Substitutions in a nanobody against a bacterial KTSC domain-containing protein

The target is a KTSC domain-containing protein from bacteria: MEKIRRWPIESSAVRTMGYDPESSTLEVEFSSGDVYRYYSVAPADVEALILADSKGTFINQVIKARYRFRQITG

The starting nanobody, numbered sequentially along its chain: EVQLVESGGGLVQPGGSLTLSCAASGFTLSSYSMAWYRQAPGKKRELVAGILSSDFTVYMDSVKGRFTISRDNAKNSVYLQMNSLRAEDTAVYYCAAFMLSNPGRIYWGQGTLVTVSS

Here is the predicted structure of the unmutated complex.
Amino acid sequence: MEKIRRWPIESSAVRTMGYDPESSTLEVEFSSGDVYRYYSVAPADVEALILADSKGTFINQVIKARYRFRQITG
Amino acid sequence: EVQLVESGGGLVQPGGSLTLSCAASGFTLSSYSMAWYRQAPGKKRELVAGILSSDFTVYMDSVKGRFTISRDNAKNSVYLQMNSLRAEDTAVYYCAAFMLSNPGRIYWGQGTLVTVSS
């Protein structure tokens, strides 16, 4: 998918987040302004991320451990 | 209108059990991920248990083996069975709901108080 819509998220580490189910791509804008894409992400892991008390920790410990990712400009 | 209404809170002694209920209206529960959060006075709100739209469950470490989250789609309700309650479980418990297609919009109930005191 050429563009992934993002929504504001209540988190100290994550500013906005979006998921495209057709491409299974998670896109995250961090509070730093950096934007990352995570590929082939299972929907269940995105749901668990949304529930997590610390989204930054969940991304670092679960998402980055399971999925390929790339920094983009946003 | 999406509404979540919690019930079942109350005063219970340590070691006791309590069942919280969350009745949903204005949406089909099976399309949502649901969770119970809690907030004790002076503390941050924390995830207690979640049940994903796939029925996969997650629990915070301190409640594993004691609490069980479940969903009854026919009754459009989510439950939290709390066993072996401890004083540190005292908090206002909130039901929450969201869909993956709009992750920035979390719906919250008004909360139900659970007090665990000897």

All structures and binding changes here are computed for each variant, not measured.

1. The binder's Leu52, in CDR2, rests against Ala44 and Glu47 on a target helix. Would you say threonine in place of Leu52 pushes predicted affinity up or down? Down, so the starting sequence remains the working design. The variant has no reliably modelled position on the target. Threonine is shorter and more polar than leucine, and probably covers this part of the helix less well.

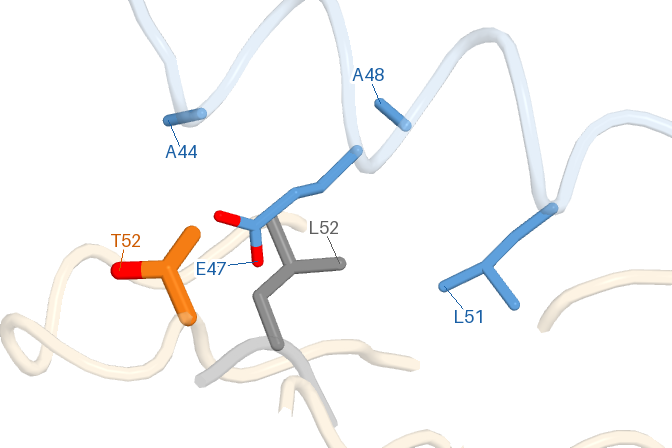
Threonine (orange) in place of the binder's Leu52 (gray), with target residues Ala44, Glu47, Ala48 and Leu51 in blue. Throughout, dashed lines are the polar contacts of just the one model drawn; a bond that most other predictions lack is treated as absent in the text.

2. Pro103, in the binder's CDR3, touches the target's Trp7 and Ile50. Is a variant with isoleucine in place of Pro103 expected to bind worse? No, better, and it becomes the working design. Ile103 keeps both contacts and also reaches the target's Met17 and Gly18, while the binder's Ala35 now meets target Leu51. The larger hydrophobic side chain seems to fill the space between the target's strand and helix more fully.

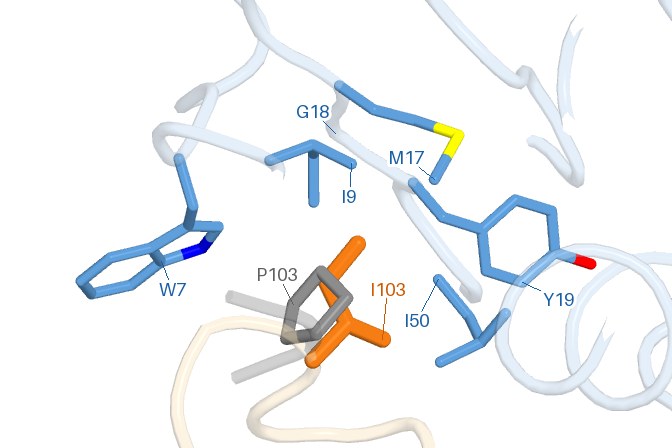
Isoleucine in place of Pro103, with the target's Trp7, Met17, Gly18 and Ile50.

3. The binder's Gly50, in CDR2, only grazes target Leu51. May I ask whether leucine in place of Gly50 reduces the binder's predicted hold? Yes, greatly, and the glycine stays. No dependable bound arrangement emerges. A likely explanation is that glycine, having no side chain, leaves room for the target helix to approach, and leucine takes that room away.

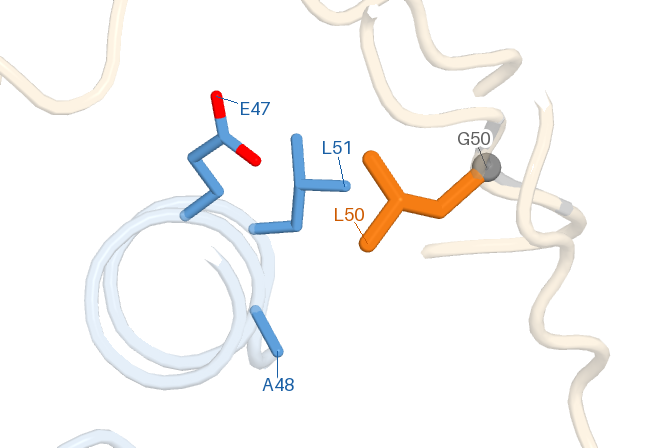
Leucine in place of Gly50, overlaid on the earlier design's pose, with the target's Glu47, Ala48 and Leu51.

4. Ser33 in CDR1 hydrogen-bonds to target Glu47, and Phe98 in CDR3 lies against target Glu47, Ile50 and Leu51. Does lysine in place of both Ser33 and Phe98 hurt modelled binding? Yes, badly, and neither is kept. The variant cannot be placed with confidence. Although lysine can pair with glutamate, a long chain may crowd position 33, and a charge may be costly in the hydrophobic surroundings of position 98.

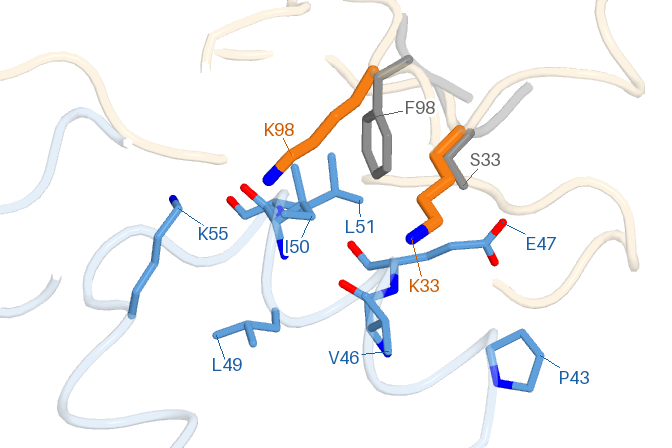
Lysines in place of Ser33 and Phe98, overlaid on the earlier design's pose, with the target's Glu47, Ile50 and Leu51.

5. The binder's Phe98 leans on the target helix, while Gly104, also in CDR3, brushes target Trp7. Do valine in place of Phe98 and phenylalanine in place of Gly104 strengthen or weaken the predicted complex? They weaken it sharply and are dropped. The new contacts are too uncertain to read. Valine may give up packing, or a ring may not fit where glycine sits, but this step cannot separate the two.

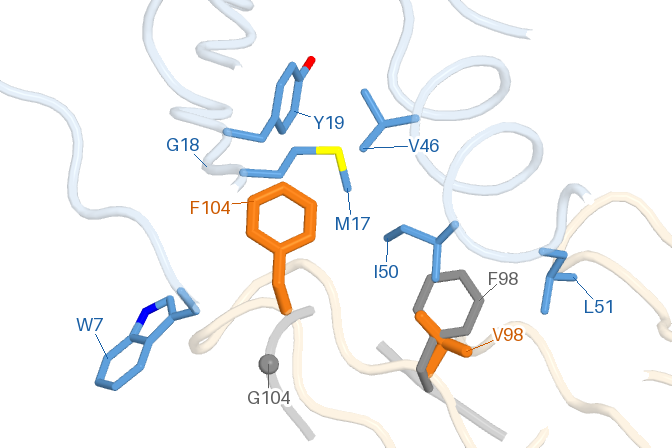
Valine in place of Phe98 and phenylalanine in place of Gly104, with the target's Trp7, Tyr19, Ile50 and Leu51.

6. The binder's Ser33 and its CDR2 residue Ser53 both hydrogen-bond to target Glu47, which Phe98 also touches. Is predicted binding preserved, improved or reduced with histidine in place of Ser33, tyrosine in place of Ser53 and leucine in place of Phe98? Much reduced, so the working design stands. There is no trustworthy model of the complex. Two rings replacing two small hydrogen-bond donors could crowd the glutamate, though the leucine may also contribute.

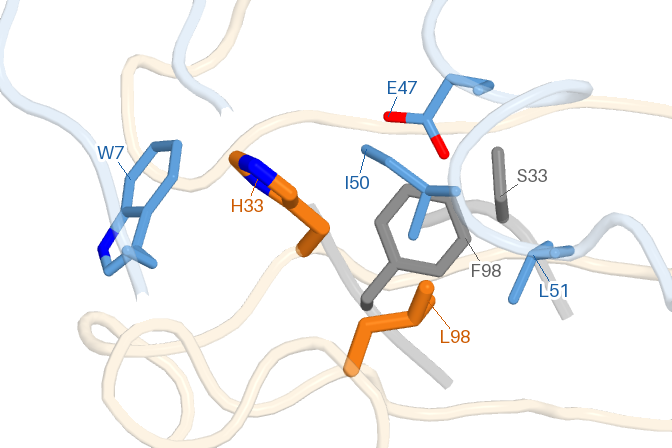
Leucine in place of Phe98 and histidine in place of Ser33, with the target's Trp7, Glu47, Ile50 and Leu51.

7. The binder's Ile103 contacts target Trp7, Met17, Gly18 and Ile50, and its neighbour Gly104 skims Trp7. In your view, do threonine in place of Ile103 and aspartate in place of Gly104 move computed affinity up or down? Far down, and both are discarded. Asp104 touches Trp7 and hydrogen-bonds to it, but Thr103 retains only Ile50, and the binder's Ala35 leaves target Leu51. The new bond apparently cannot repay the lost hydrophobic packing.

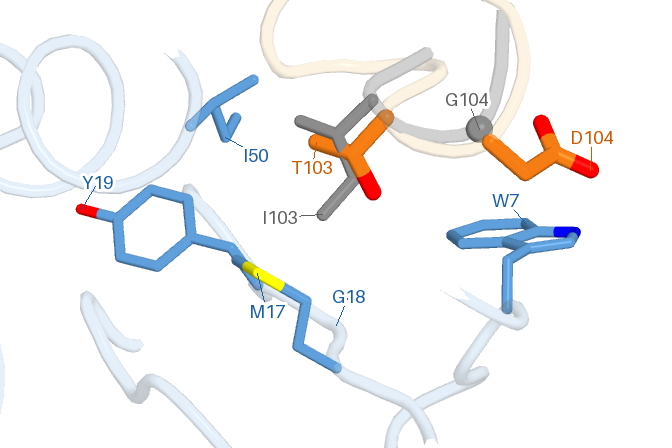
Threonine in place of Ile103 and aspartate in place of Gly104, with the target's Trp7, Met17, Gly18 and Ile50.

8. The binder's Ser33 bonds to target Glu47, and Ile106 in CDR3 scarcely reaches target Ile50. With lysine in place of Ser33 and phenylalanine in place of Ile106, is binding predicted to be worse? Yes, far worse, and neither carries forward. Phe106 meets target Ile50 and Leu51, the binder's Asn102 meets target Trp7, and its Ser53 adds a backbone hydrogen bond to Glu47. However, Lys33 touches Glu47 without a hydrogen bond or salt bridge, and the binder's Leu52 loses target Ala44. A poorer fit around the glutamate may outweigh the gains.

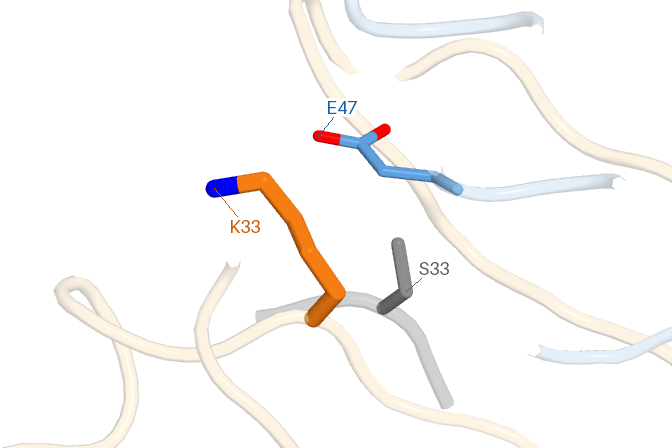
Lysine in place of Ser33, with the target's Glu47.

9. The binder's Ser33 and Ser53 each offer target Glu47 a hydrogen bond. Might I ask whether alanine in place of Ser33 and threonine in place of Ser53 loosen the modelled hold? No, it becomes firmer, and both join the working design. Ala33 rests against Glu47, while Thr53 presses on it and makes both side-chain and backbone hydrogen bonds. The binder's Ile103 slips off target Trp7. The pair seems to enclose the glutamate more snugly, although neither substitution can be credited alone.

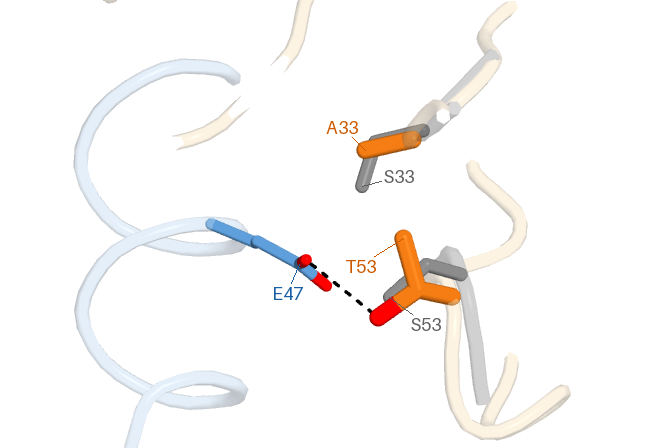
Alanine in place of Ser33 and threonine in place of Ser53, with the target's Glu47.

10. Val58 in CDR2 has no lasting target contact, the binder's Phe98 covers target Glu47, Ile50 and Leu51, and its Ile106 grazes Ile50. Do leucine in place of Val58, valine in place of Phe98 and lysine in place of Ile106 hurt predicted binding? No, they help, and all are kept. Leu58 reaches target Ala48, Val98 retains Ile50 and Leu51, and Lys106 sits near target Lys55, a potentially repulsive neighbour. Wider coverage of the helix may explain the gain. Val98 is acceptable here, which casts suspicion on Phe104 in step 5, though the surrounding sequence differs.

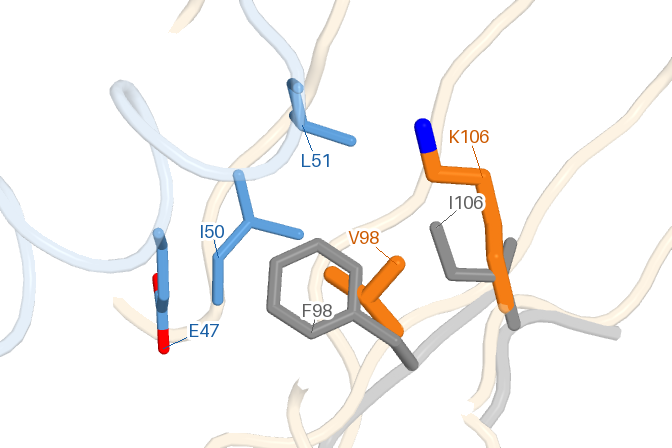
Valine in place of Phe98 and lysine in place of Ile106, with the target's Glu47, Ile50 and Leu51.

11. The binder's Ala33 and Thr53 both touch target Glu47, with Thr53 supplying hydrogen bonds. Do histidine in place of Ala33 and asparagine in place of Thr53 strengthen or weaken the modelled complex? They weaken it greatly and are set aside. How this variant would sit is uncertain. Histidine at 33 again accompanies a large loss, suggesting limited room, but asparagine may also fail to reproduce threonine's bonding geometry.

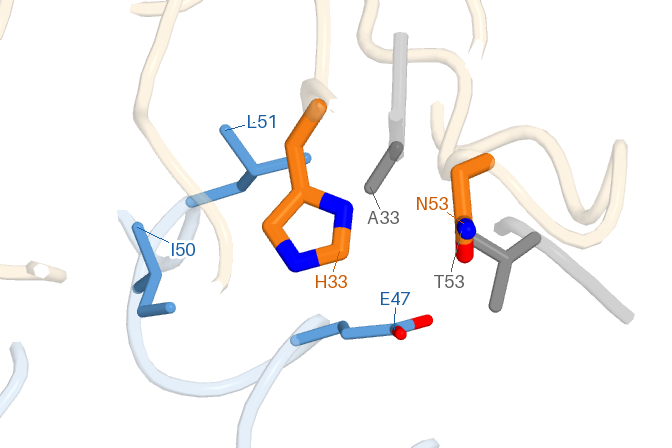
Histidine in place of Ala33 and asparagine in place of Thr53, with the target's Glu47, Ile50 and Leu51.

12. Neither Leu29 in CDR1 nor Met99 in CDR3 touches the target consistently. Is computed binding preserved, improved or reduced with phenylalanine in place of Leu29 and threonine in place of Met99? Improved, and the working design takes both. Phe29 still makes no steady contact and Thr99 only brushes target Ile50, but the binder's Lys106 gains a hydrogen bond to the Ile50 backbone. The substituted residues' own contacts do not explain the gain, which may come from a shift in loop shape.

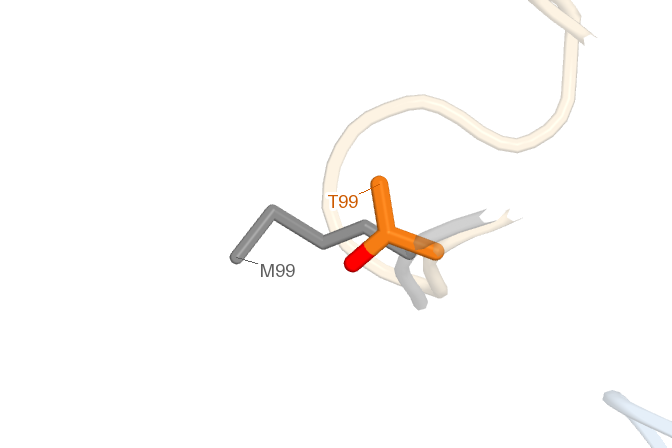
Threonine in place of Met99, with no target residue near enough to draw.

13. In CDR3, Leu100 nestles among target Tyr19, Pro43, Val46 and Glu47, and Ser101 skims target Trp7. Would you expect lysine in place of Leu100 and isoleucine in place of Ser101 to send predicted affinity up or down? Down, so neither is adopted. Lys100 forms a salt bridge with Glu47 and keeps the other contacts, while Ile101 only grazes target Trp7 and Pro21. Bringing a charge into this largely hydrophobic patch may cost more than the salt bridge returns.

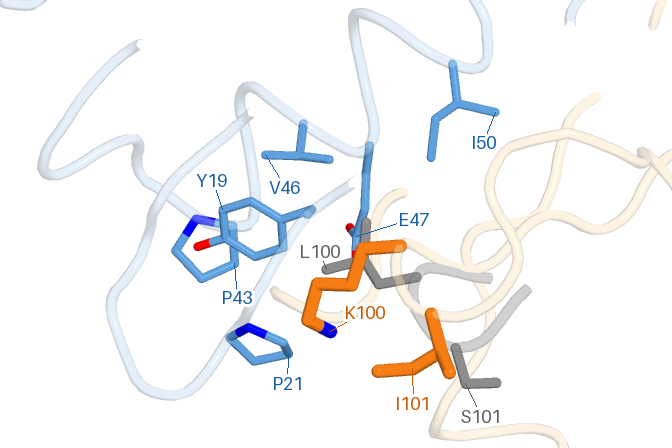
Lysine in place of Leu100 and isoleucine in place of Ser101, with the target's Tyr19, Pro21, Pro43, Val46 and Glu47.

14. The binder's Val98 touches target Ile50 and Leu51, and its Ile103 touches target Met17, Gly18, Ile50 and, once again, Trp7. Is a variant with methionine in place of Val98 and proline in place of Ile103 expected to bind worse? Yes, worse, and the working design is unchanged. Met98 adds target Glu47 and the binder's Lys106 settles against Ile50, but Pro103 misses Gly18. Step 2 suggests that losing isoleucine accounts for at least part of the decline.

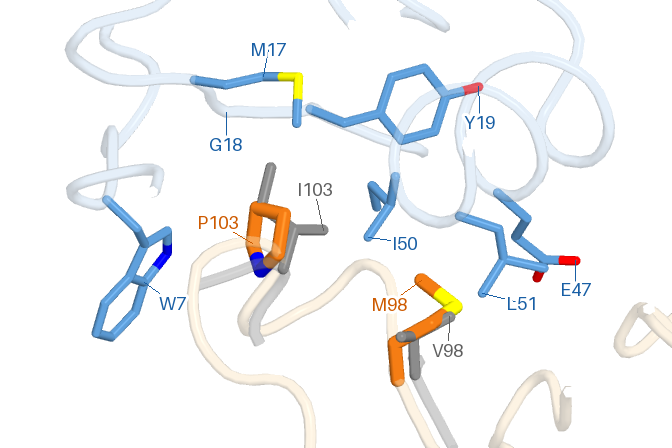
Methionine in place of Val98 and proline in place of Ile103, with the target's Trp7, Met17, Gly18, Glu47, Ile50 and Leu51.

15. The binder's Ser101 makes only glancing contact with target Trp7. If I may ask, does alanine in place of Ser101 reduce the predicted hold? No, it is about the same, and serine stays. Alanine touches Trp7 just as lightly, so the serine hydroxyl probably contributes little.

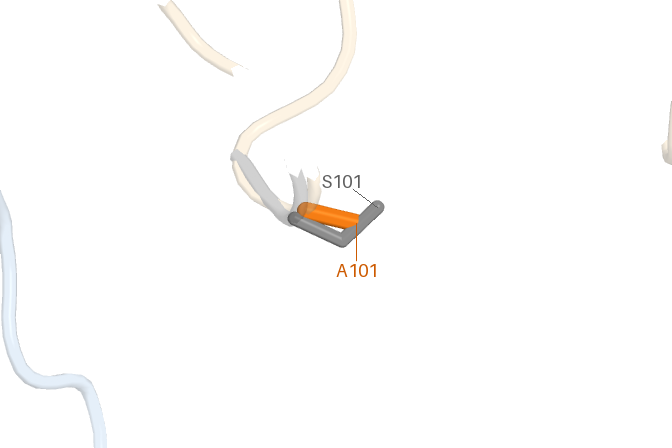
Alanine in place of Ser101, with no target residue near enough to draw.

16. The binder's Thr99 brushes target Ile50, while its Ile103 spans target Trp7, Met17, Gly18 and Ile50. Do asparagine in place of Thr99 and serine in place of Ile103 hurt modelled binding? Yes, severely, and both are dropped. Asn99 has no stable contact, and the binder's Asn102 loses its packing against Trp7. Ser103 hydrogen-bonds to the backbone of target Tyr19 but gives up Ile50. As in step 7, a small polar residue seems a poor exchange for isoleucine, though Asn99 may share the blame.

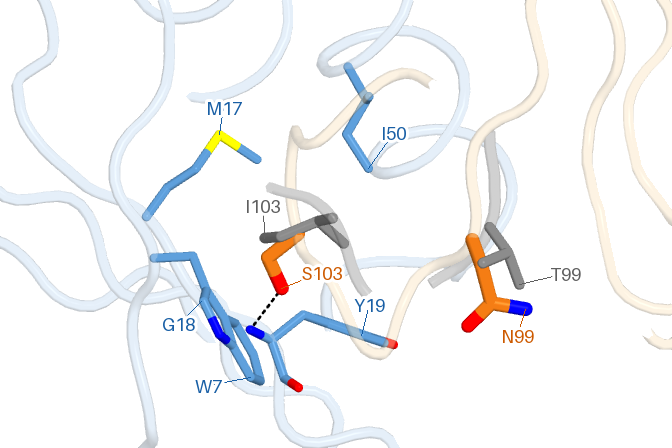
Asparagine in place of Thr99 and serine in place of Ile103, with the target's Trp7, Met17, Gly18, Tyr19 and Ile50.

17. The binder's Gly50 grazes target Leu51, its Val98 meets target Ile50 and Leu51, and its Asn102 lies against target Trp7. Do serine in place of Gly50, lysine in place of Val98 and aspartate in place of Asn102 strengthen or weaken the predicted complex? They weaken it greatly, and none is kept. Ser50 and Lys98 retain the old contacts, but Asp102 hardly reaches Trp7. Elsewhere in the binder, Leu47 loses target Leu51, Ile103 trades target Met17 for Tyr19, and Lys106 loses its hydrogen bond. Added bulk and charge beside the helix may unsettle the whole fit.

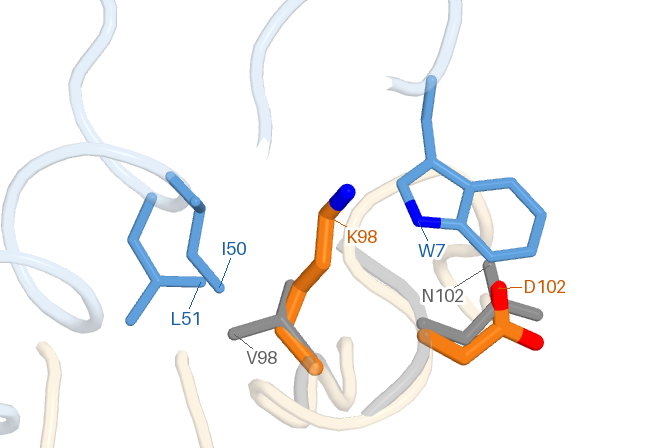
Lysine in place of Val98 and aspartate in place of Asn102, with the target's Trp7, Ile50 and Leu51.

The best design is the one reached in step 12, which also carries the substitutions of steps 2, 9 and 10. It is predicted to bind far better than the starting nanobody: EVQLVESGGGLVQPGGSLTLSCAASGFTFSSYAMAWYRQAPGKKRELVAGILTSDFTLYMDSVKGRFTISRDNAKNSVYLQMNSLRAEDTAVYYCAAVTLSNIGRKYWGQGTLVTVSS

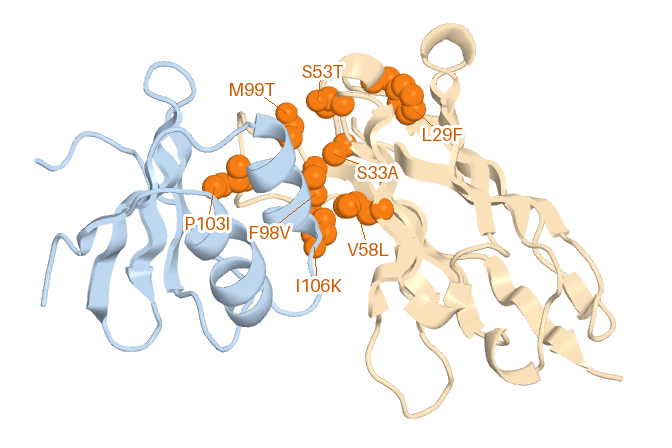
The final complex, with the target in pale blue, the binder in pale orange and the side chains that differ from the start as orange spheres.

The predictions favor a binder that covers the target helix from Pro43 to Leu51 with mostly aliphatic side chains. On the binder, that means leucines at 52, 58 and 100, valine at 98, and isoleucine at 103 to link the helix with target Trp7, Met17 and Gly18. Single substitutions support Leu52 and Ile103, while the evidence for the others comes from combined changes. The binder's Ala35, Tyr37 and Leu47 gather around target Leu51, and its Tyr37 and Lys106 hydrogen-bond to the helix backbone.

Around target Glu47, the predictions favor a compact, neutral pair: alanine at binder position 33 and a hydrogen-bonding threonine at 53. They also favor keeping the binder's glycines at 50 and 104. The choices to avoid, each seen only alongside other substitutions, are large residues at 33, lysine at 98 or 100, and small polar residues at 103. On this surface, a new hydrogen bond or salt bridge is not expected to make up for a poorer hydrophobic fit.